# Substitutions in a minibinder against an Acidisphaera rubrifaciens fibronectin-binding protein

Target, the fibronectin-binding protein or possibly one domain of it: MLAGLLAGAVPAPAWAEGPGRYDVSGANPGGRGPYKGEAQLSQTGRETWRMTWKIGNETFDGFGVGDAKSFAVTFASGRAQGIALYTAQPDGSYKGVWAGATDPEAGTETLTPAH

Starting binder, 74 residues: SSAEEKMEKLQKKDAKILRELVKEYREAIEEAAEASGSPGLEGLSEEQEEKFMKAAEKILRKAARKFAKEMKNQ

Computed backbone of the complex, before any changes:
Amino acid sequence: MLAGLLAGAVPAPAWAEGPGRYDVSGANPGGRGPYKGEAQLSQTGRETWRMTWKIGNETFDGFGVGDAKSFAVTFASGRAQGIALYTAQPDGSYKGVWAGATDPEAGTETLTPAH
Amino acid sequence: SSAEEKMEKLQKKDAKILRELVKEYREAIEEAAEASGSPGLEGLSEEQEEKFMKAAEKILRKAARKFAKEMKNQ
């Protein structure tokens, strides 16, 4: 449920606003366990995006299409490539699902605005 | 528009796949909203959320396979 937005003070989340830093919490496909990290989302055009993730020792980079409510991004890190989908939640987070280009199953992910 | 110009700067093989993926994903969100009676993904029951996530997974896997096929055609 939405928390109130406080002007001039930022303790309460609002709808996910798009650009910003996020804490990453996710689950690898096929029950292969959880992961955590950080992500940075930036807007490069009206409906285009750039995203970077830092998960453990890996950095992923990608570009995206969509709006702040729902968007898709590619991701790549060396040999790993894939696509993720994100949708904004009323608590200020993004709920996501992703799949590697060769992966038969999808993983899940939550992006939570970072402090 | 400038959004279309930015998409043209995306890798050629990816742009069409991403546009189709976003369209299908938004349709799945609309279906979930109709089922729950609330906007977007608000108000989903635990069961409705599981159904939505399964639908989203299918859409994503379809797009990922198209993406992999485009990689092979280079």

The site is a largely hydrophobic face formed by target strands carrying Phe63, Val65, Ala72, Ile83, Leu85, Val97 and Ala99, with charged groups at Asp67 and Lys95. The binder covers it with two helices joined by a loop. All structures and outcomes described here come from computation, and no affinity has been measured. Each mutant is made from the running best, initially the starting binder, and compared with it.

(1) Predicted binding strength for the Ile29→Asn mutant is lower than for the running best. Ile29, in binder helix 1, only grazes target Ser70 and Thr87, and the mutant cannot be placed reliably on the target. Such marginal contacts explain little, although a polar amide may suit this position less well than a hydrocarbon side chain.

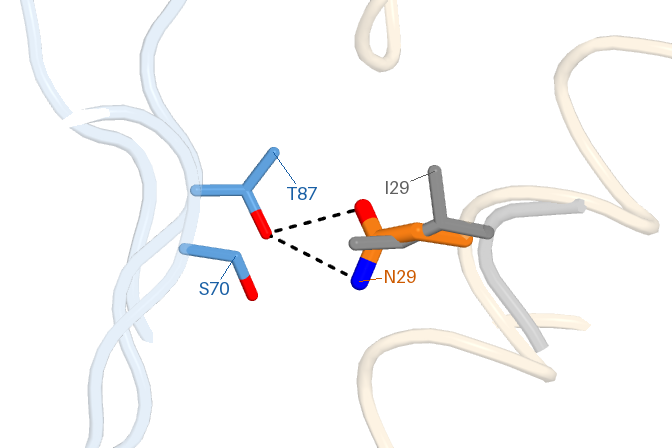
Ile29→Asn with target Ser70 and Thr87; in close-ups the old side chain is gray, the new one orange and target residues blue. Here and below, any dashes link polar atoms that lie close in one sampled model; the text goes by what most predictions agree on, which may be fewer bonds.

(2) The binder bearing Arg26→Glu and Glu49→Lys is expected to hold the target less well than the running best. In helix 1, Arg26 forms a salt bridge with target Asp67 and a hydrogen bond to Ser70; in helix 2, Glu49 pairs with target Lys95. The mutant's binding geometry is uncertain. Both reversals could bring like charges together, but their effects are not separated.

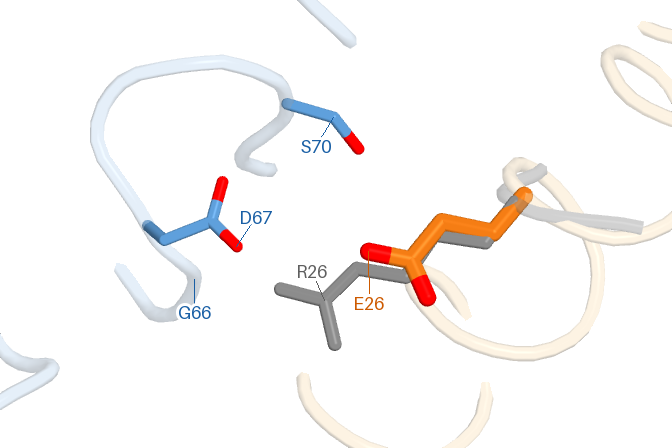
Arg26→Glu with target Gly66, Asp67 and Ser70.

(3) Tyr25→Phe is predicted to make the binder looser than the running best. Tyr25, in helix 1, rests against target Leu85 and Thr87, and no dependable complex emerges with phenylalanine. Because the ring is retained, the result suggests a role for the hydroxyl group.

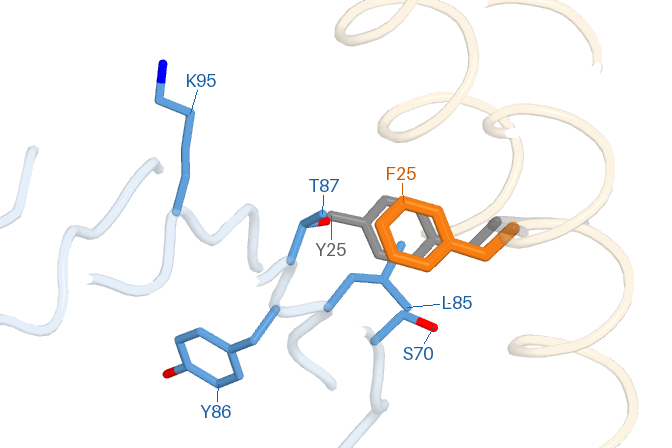
Tyr25→Phe with target Ser70, Leu85, Tyr86, Thr87 and Lys95.

(4) On the computed evidence, Tyr25→Phe with Glu42→Asp is a loss for binding. Glu42, in the binder loop, lies against target Pro90, and aspartate keeps its charge with a shorter reach. The mutant's contacts are unresolved, but removal of the Tyr25 hydroxyl could account for the loss by itself.

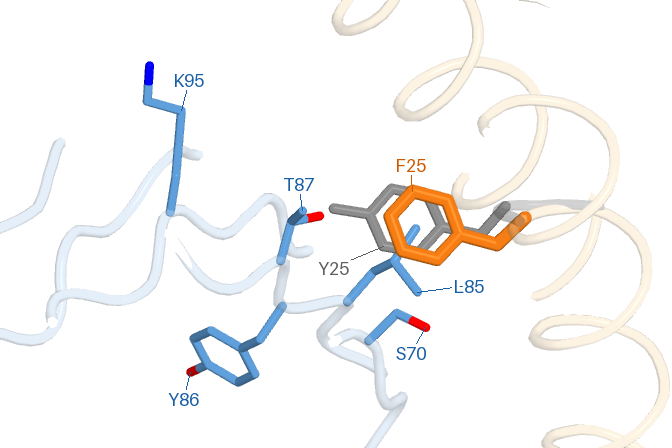
Tyr25→Phe in the double mutant, with target Leu85, Tyr86 and Thr87.

(5) The Leu60→Tyr mutant looks, in prediction, like a worse binder than the running best. Leu60 projects from helix 2 into a patch formed by target Ile83, Leu85, Val97, Trp98 and Ala99. The mutant has no well-defined placement, plausibly because a large, rigid ring fits this patch less well than leucine.

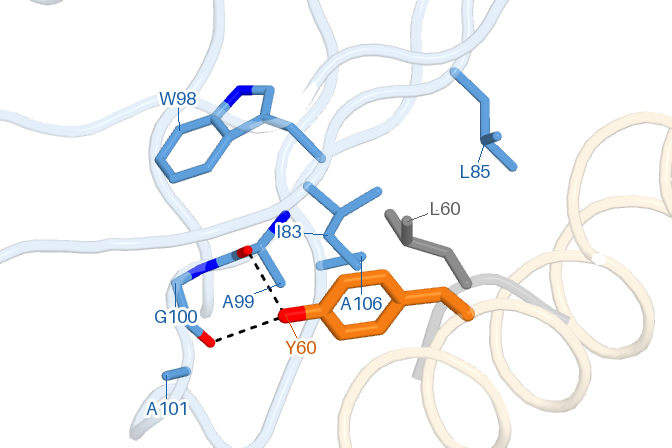
Leu60→Tyr with target Ile83, Leu85, Trp98 and Ala99.

(6) Computed binding strength for the mutant with Leu10→Tyr and Leu21→Lys falls below that of the running best. Both lie in helix 1, where Leu10 has no persistent target contact and Leu21 meets target Ala72 and Leu85. No trustworthy arrangement is found for the mutant. A lysine charge against nonpolar surface is a likely cost, though Tyr10 may contribute.

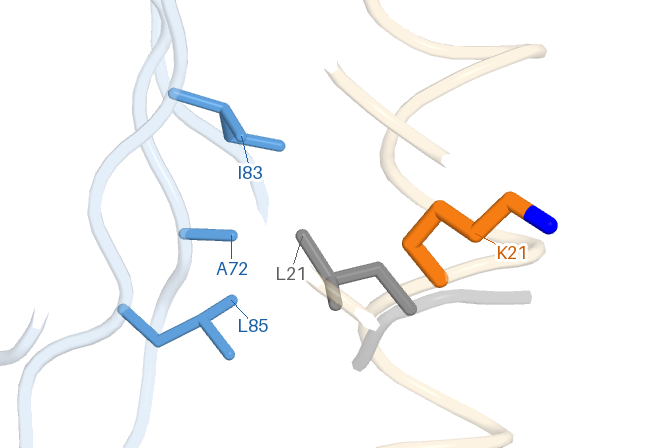
Leu21→Lys with target Ala72, Ile83 and Leu85.

(7) The binder bearing Arg26→Asp is predicted to hold the target about as well as the running best. Aspartate loses the salt bridge to target Asp67 but still hydrogen-bonds to Ser70, so the bridge appears dispensable. This casts suspicion on Glu49→Lys in mutant 2, although glutamate and aspartate need not behave alike at binder position 26. Arg26 is retained.

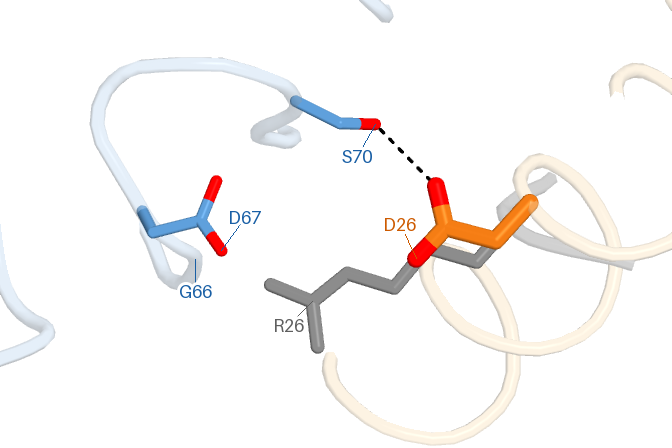
Arg26→Asp with target Gly66, Asp67 and Ser70.

(8) Gln11→His with Arg26→Phe is expected to loosen binding relative to the running best. Gln11, in helix 1, contacts target Phe63, and the mutant's own contacts cannot be assigned. A phenylalanine side chain cannot hydrogen-bond to target Ser70 as arginine and aspartate do, which may matter, but the effect of His11 is not isolated.

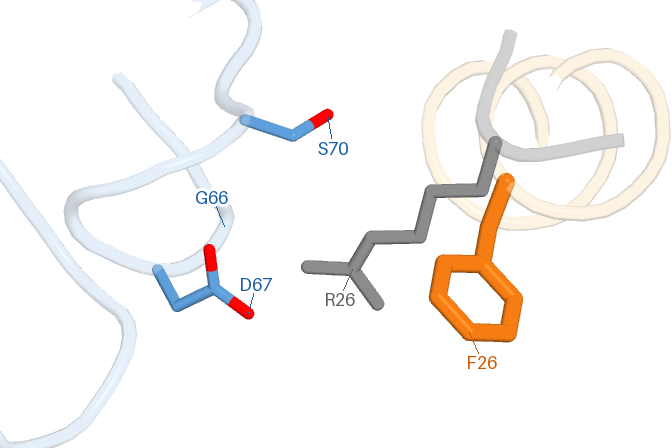
Arg26→Phe with target Gly66, Asp67 and Ser70.

(9) As modelled, Ala56→Thr is a large gain for binding. In helix 2, Ala56 lightly brushes target Leu85 and Val97, and threonine brushes only Leu85. Elsewhere, binder Ala15 and Phe67 gain contact with target Phe63 and Gly82, respectively, while binder Tyr25 and Glu42 lose packing against target Thr87 and Pro90. The local contacts do not explain the gain; the branched side chain may adjust how the helices sit. Thr56 is carried forward.

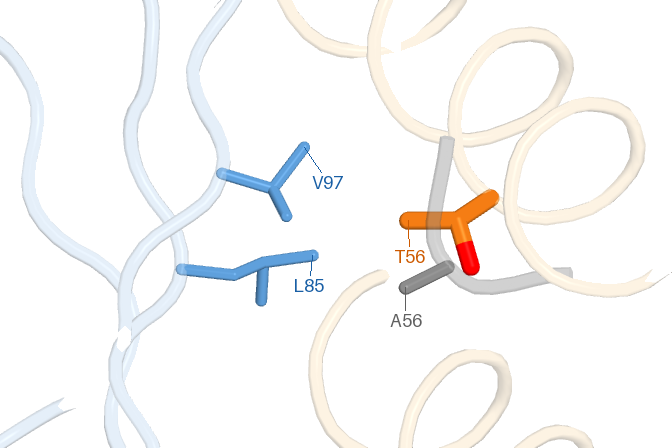
Ala56→Thr with target Leu85 and Val97.

(10) The mutant with Leu18→Phe and Glu57→Met is modelled as a far worse binder than the running best. Leu18, in helix 1, nestles among target Phe63, Gly64, Val65, Ala72, Val73, Thr74 and Ile83. Glu57, in helix 2, touches target Ala106 and hydrogen-bonds to its backbone. The mutant lacks a credible bound orientation, which could reflect crowding by the ring, loss of the hydrogen bond, or both.

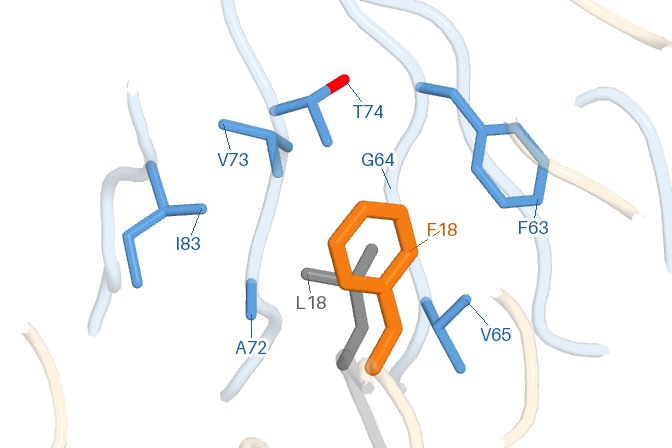
Leu18→Phe with target Phe63, Val65, Ala72, Thr74 and Ile83.

(11) Predicted binding strength for the Leu18→Arg mutant is far lower than for the running best. Leucine's broad contact around target Phe63, Val65 and Ala72 gives way to an interface that cannot be modelled reliably. This substitution isolates binder position 18 and suggests that its nonpolar seat accommodates a long, charged side chain poorly.

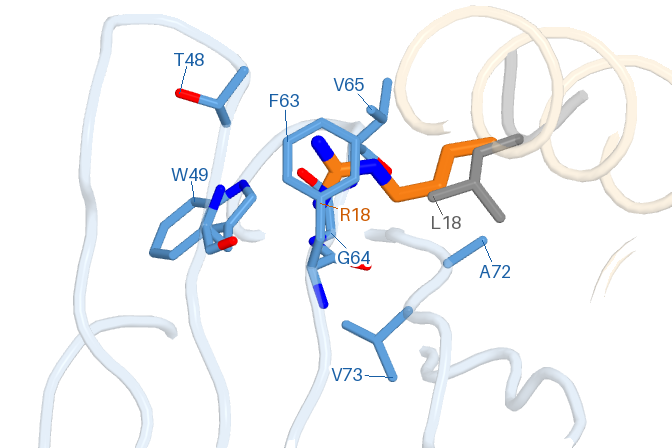
Leu18→Arg, laid onto the earlier design's pose, with target Thr48, Trp49, Phe63, Val65 and Ala72.

(12) The binder bearing Leu21→Phe is expected to hold the target far less well than the running best. Leu21 now lies against target Leu85, and the mutant's placement is indeterminate. Since phenylalanine is also hydrophobic, its size or shape is the more likely problem.

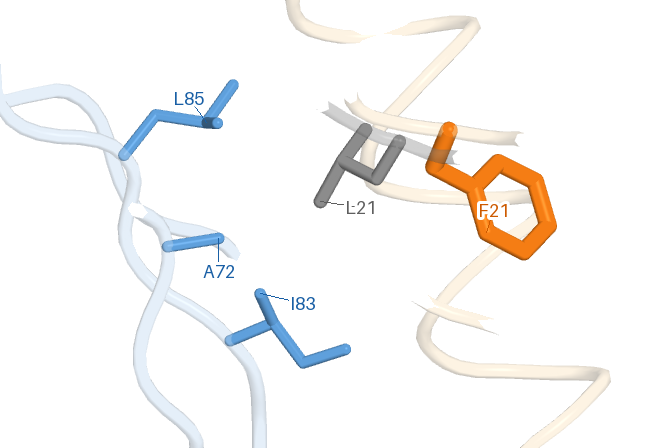
Leu21→Phe, laid onto the earlier design's pose, with target Ala72, Ile83 and Leu85.

(13) Tyr25→Phe, now in the Thr56 background, is predicted to make the binder far looser than the running best. Here Tyr25 contacts target Leu85 and hydrogen-bonds to Thr87, and the mutant again yields no convincing complex. Losing that bond may add to the cost, but the substitution is also unfavorable in the starting binder, where no such bond is seen.

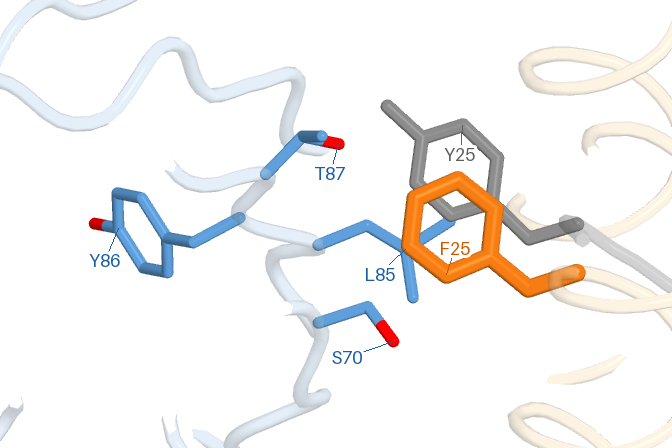
Tyr25→Phe with target Ser70, Leu85, Tyr86 and Thr87.

(14) On the computed evidence, Ile29→Val is a gain for binding. Neither side chain keeps a consistent contact with the target in this background, so contacts do not explain the result. Valine, unlike the asparagine of mutant 1, preserves a branched, nonpolar side chain. Val29 joins Thr56 in the running best.

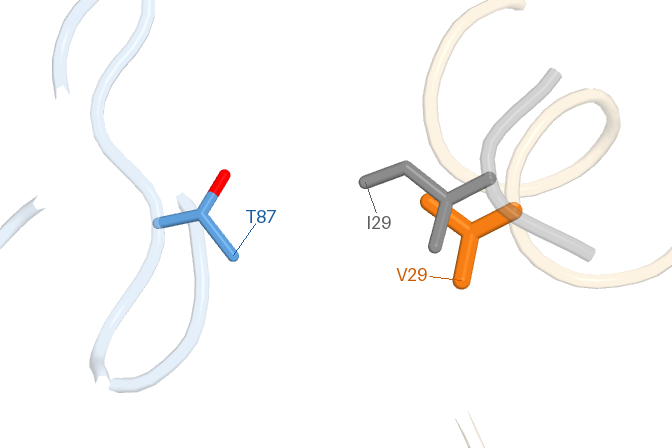
Ile29→Val with target Thr87.

(15) The mutant with Arg19→Ile and Leu60→Tyr looks, in prediction, like a far worse binder than the running best. In helix 1, Ile19 settles against target Val65, which arginine only skims. Tyr60 contacts target Leu85 and Val97 and hydrogen-bonds to the Val97 backbone, but gives up leucine's contacts with Ile83, Trp98 and Ala99. Binder Ala68 gains target Ala101, while binder Ala15 loses target Phe63 and binder Glu57 loses its contact with target Glu105 and its bond to Ala106. Given mutant 5, Tyr60 is the likelier cause.

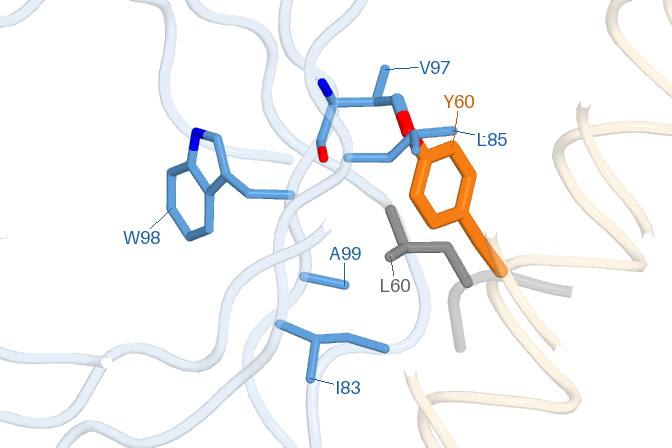
Leu60→Tyr with target Ile83, Leu85, Val97, Trp98 and Ala99.

(16) Computed binding strength for the mutant with Leu21→Thr and Phe52→Tyr is far higher than for the running best. Thr21 exchanges leucine's contact with target Ala72 for a glancing one with Leu85. In helix 2, Tyr52 reaches target Lys95 and Val97, whereas Phe52 has no lasting contact. Binder Val22, Tyr25 and Val29 gain target Ser70, Tyr86 and Thr87, respectively; binder Leu18 loses target Val73 and Ile83, and binder Tyr25 its hydrogen bond to target Thr87. The new tyrosine contacts or the smaller residue at 21 could be responsible, and both substitutions are kept.

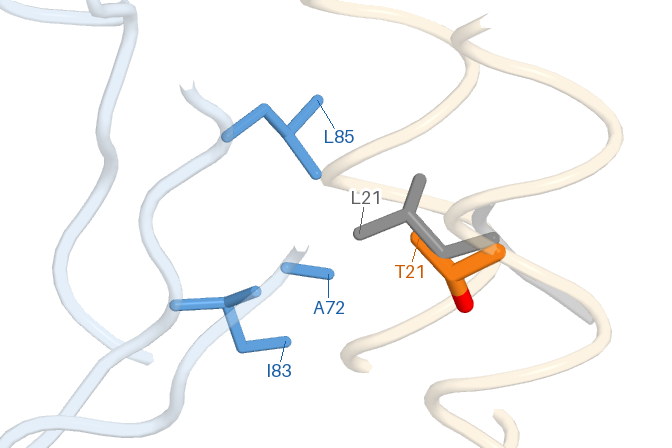
Leu21→Thr with target Ala72, Ile83 and Leu85.

(17) The binder bearing Glu42→Ala is predicted to hold the target about as well as the running best. Glu42 leans on target Pro90 but sits near the like charge of Asp91, while alanine makes only faint contact with target Gln89. Relief of repulsion may offset the lost packing, or neither may matter much. Glu42 stays.

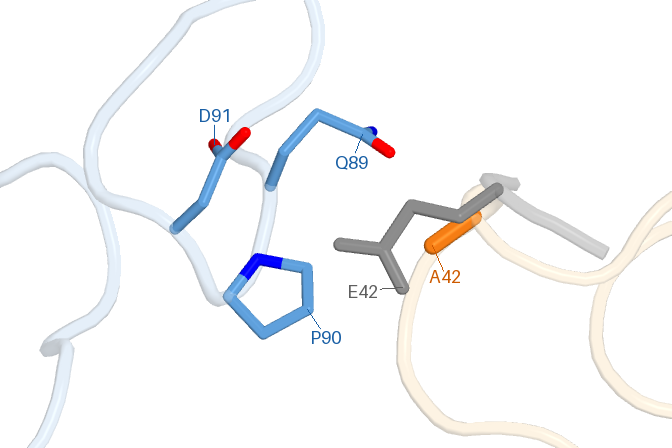
Glu42→Ala with target Gln89, Pro90 and Asp91.

(18) Asp14→Val with Ala64→Leu is expected to tighten binding relative to the running best. In helix 1, Val14 keeps the contact with target Phe63 while removing a charge beside the ring. In helix 2, Ala64 scarcely reaches target Ile83 and Ala101, whereas leucine engages both, along with Gly82 and Ala99. Binder Leu18 regains target Ile83 as binder Phe67 loses it, and binder Arg61 gains packing against target Pro104. Either substitution could improve nonpolar burial, and both are carried forward.

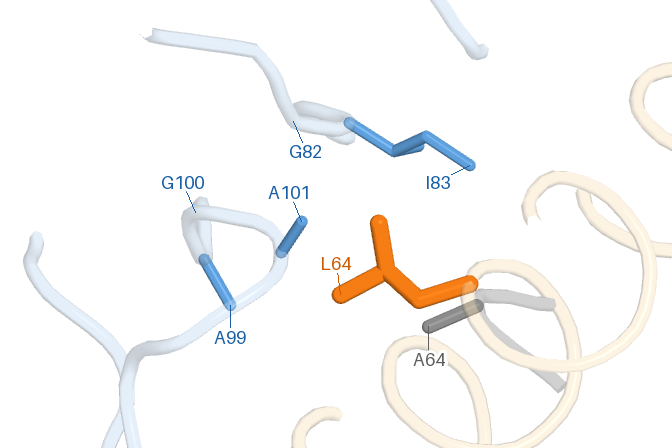
Ala64→Leu with target Gly82, Ile83, Ala99, Gly100 and Ala101.

(19) As modelled, Leu60→Phe is a large loss for binding. The ring retains target Leu85, Val97, Trp98 and Ala99 but trades Ile83 for Ala106. Binder Thr21 and Leu41 gain target Leu85 and Thr87, while binder Leu18, Tyr52 and Glu57 lose packing against target Gly64, Val97 and Ala106, respectively. Together with the Tyr60 mutants, this points to aromatic bulk as the difficulty, with or without a hydroxyl.

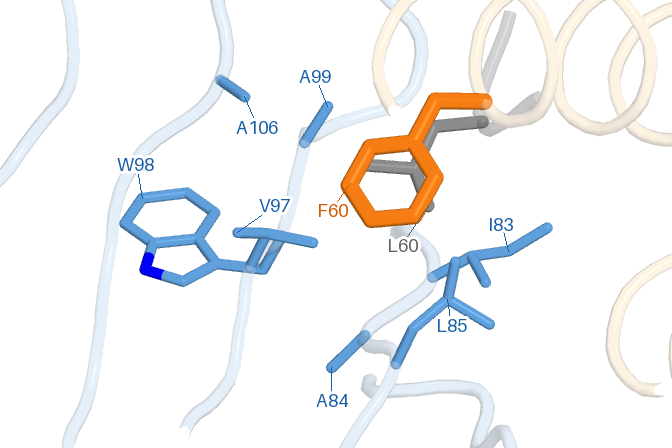
Leu60→Phe with target Ile83, Leu85, Val97, Trp98, Ala99 and Ala106.

The best design overall is mutant 18, which carries Asp14→Val, Leu21→Thr, Ile29→Val, Phe52→Tyr, Ala56→Thr and Ala64→Leu. It is predicted to bind far better than the starting binder, and its interface is modelled with confidence.

Final binder: SSAEEKMEKLQKKVAKILRETVKEYREAVEEAAEASGSPGLEGLSEEQEEKYMKATEKILRKALRKFAKEMKNQ

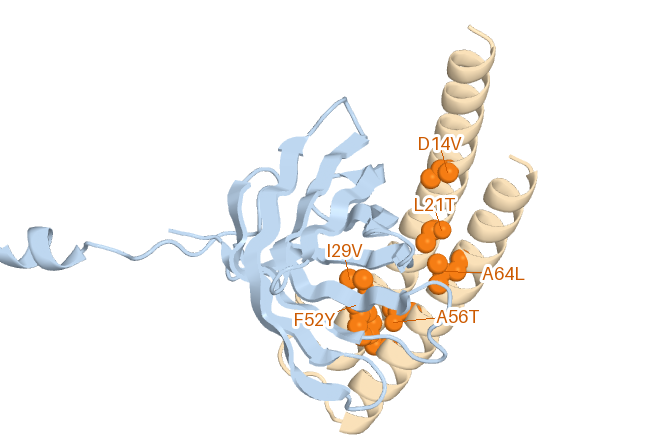
The final complex, with the target pale blue, the binder pale orange and side chains that differ from the start as orange spheres.

For this target, the predictions favor an aliphatic anchor on each binder helix: Leu18 against target Phe63, Val65 and Ala72, and Leu60 against target Ile83, Leu85 and Val97 through Ala99. They also favor tyrosine at binder position 25, beside target Leu85 through Thr87, and small branched side chains at positions 29 (valine) and 56 (threonine), which in the final design meet target Thr87 and Val97. Other preferences are supported only as pairs: a small Thr21 with Tyr52 reaching target Val97, and a nonpolar Val14 on target Phe63 with Leu64 near target Ile83 and Ala101.

Among the polar positions, binder residue 26 accepts arginine or aspartate, both hydrogen-bonding to target Ser70, and binder residue 42 tolerates alanine. The salt bridge from binder Glu49 to target Lys95 is not tested alone but seems worth keeping. The predictions disfavor aromatic rings at binder positions 21 and 60, arginine at 18, asparagine at 29 and removal of the Tyr25 hydroxyl. On the weaker evidence of double mutants, they also argue against phenylalanine at 18 or 26 and lysine at 21 or 49.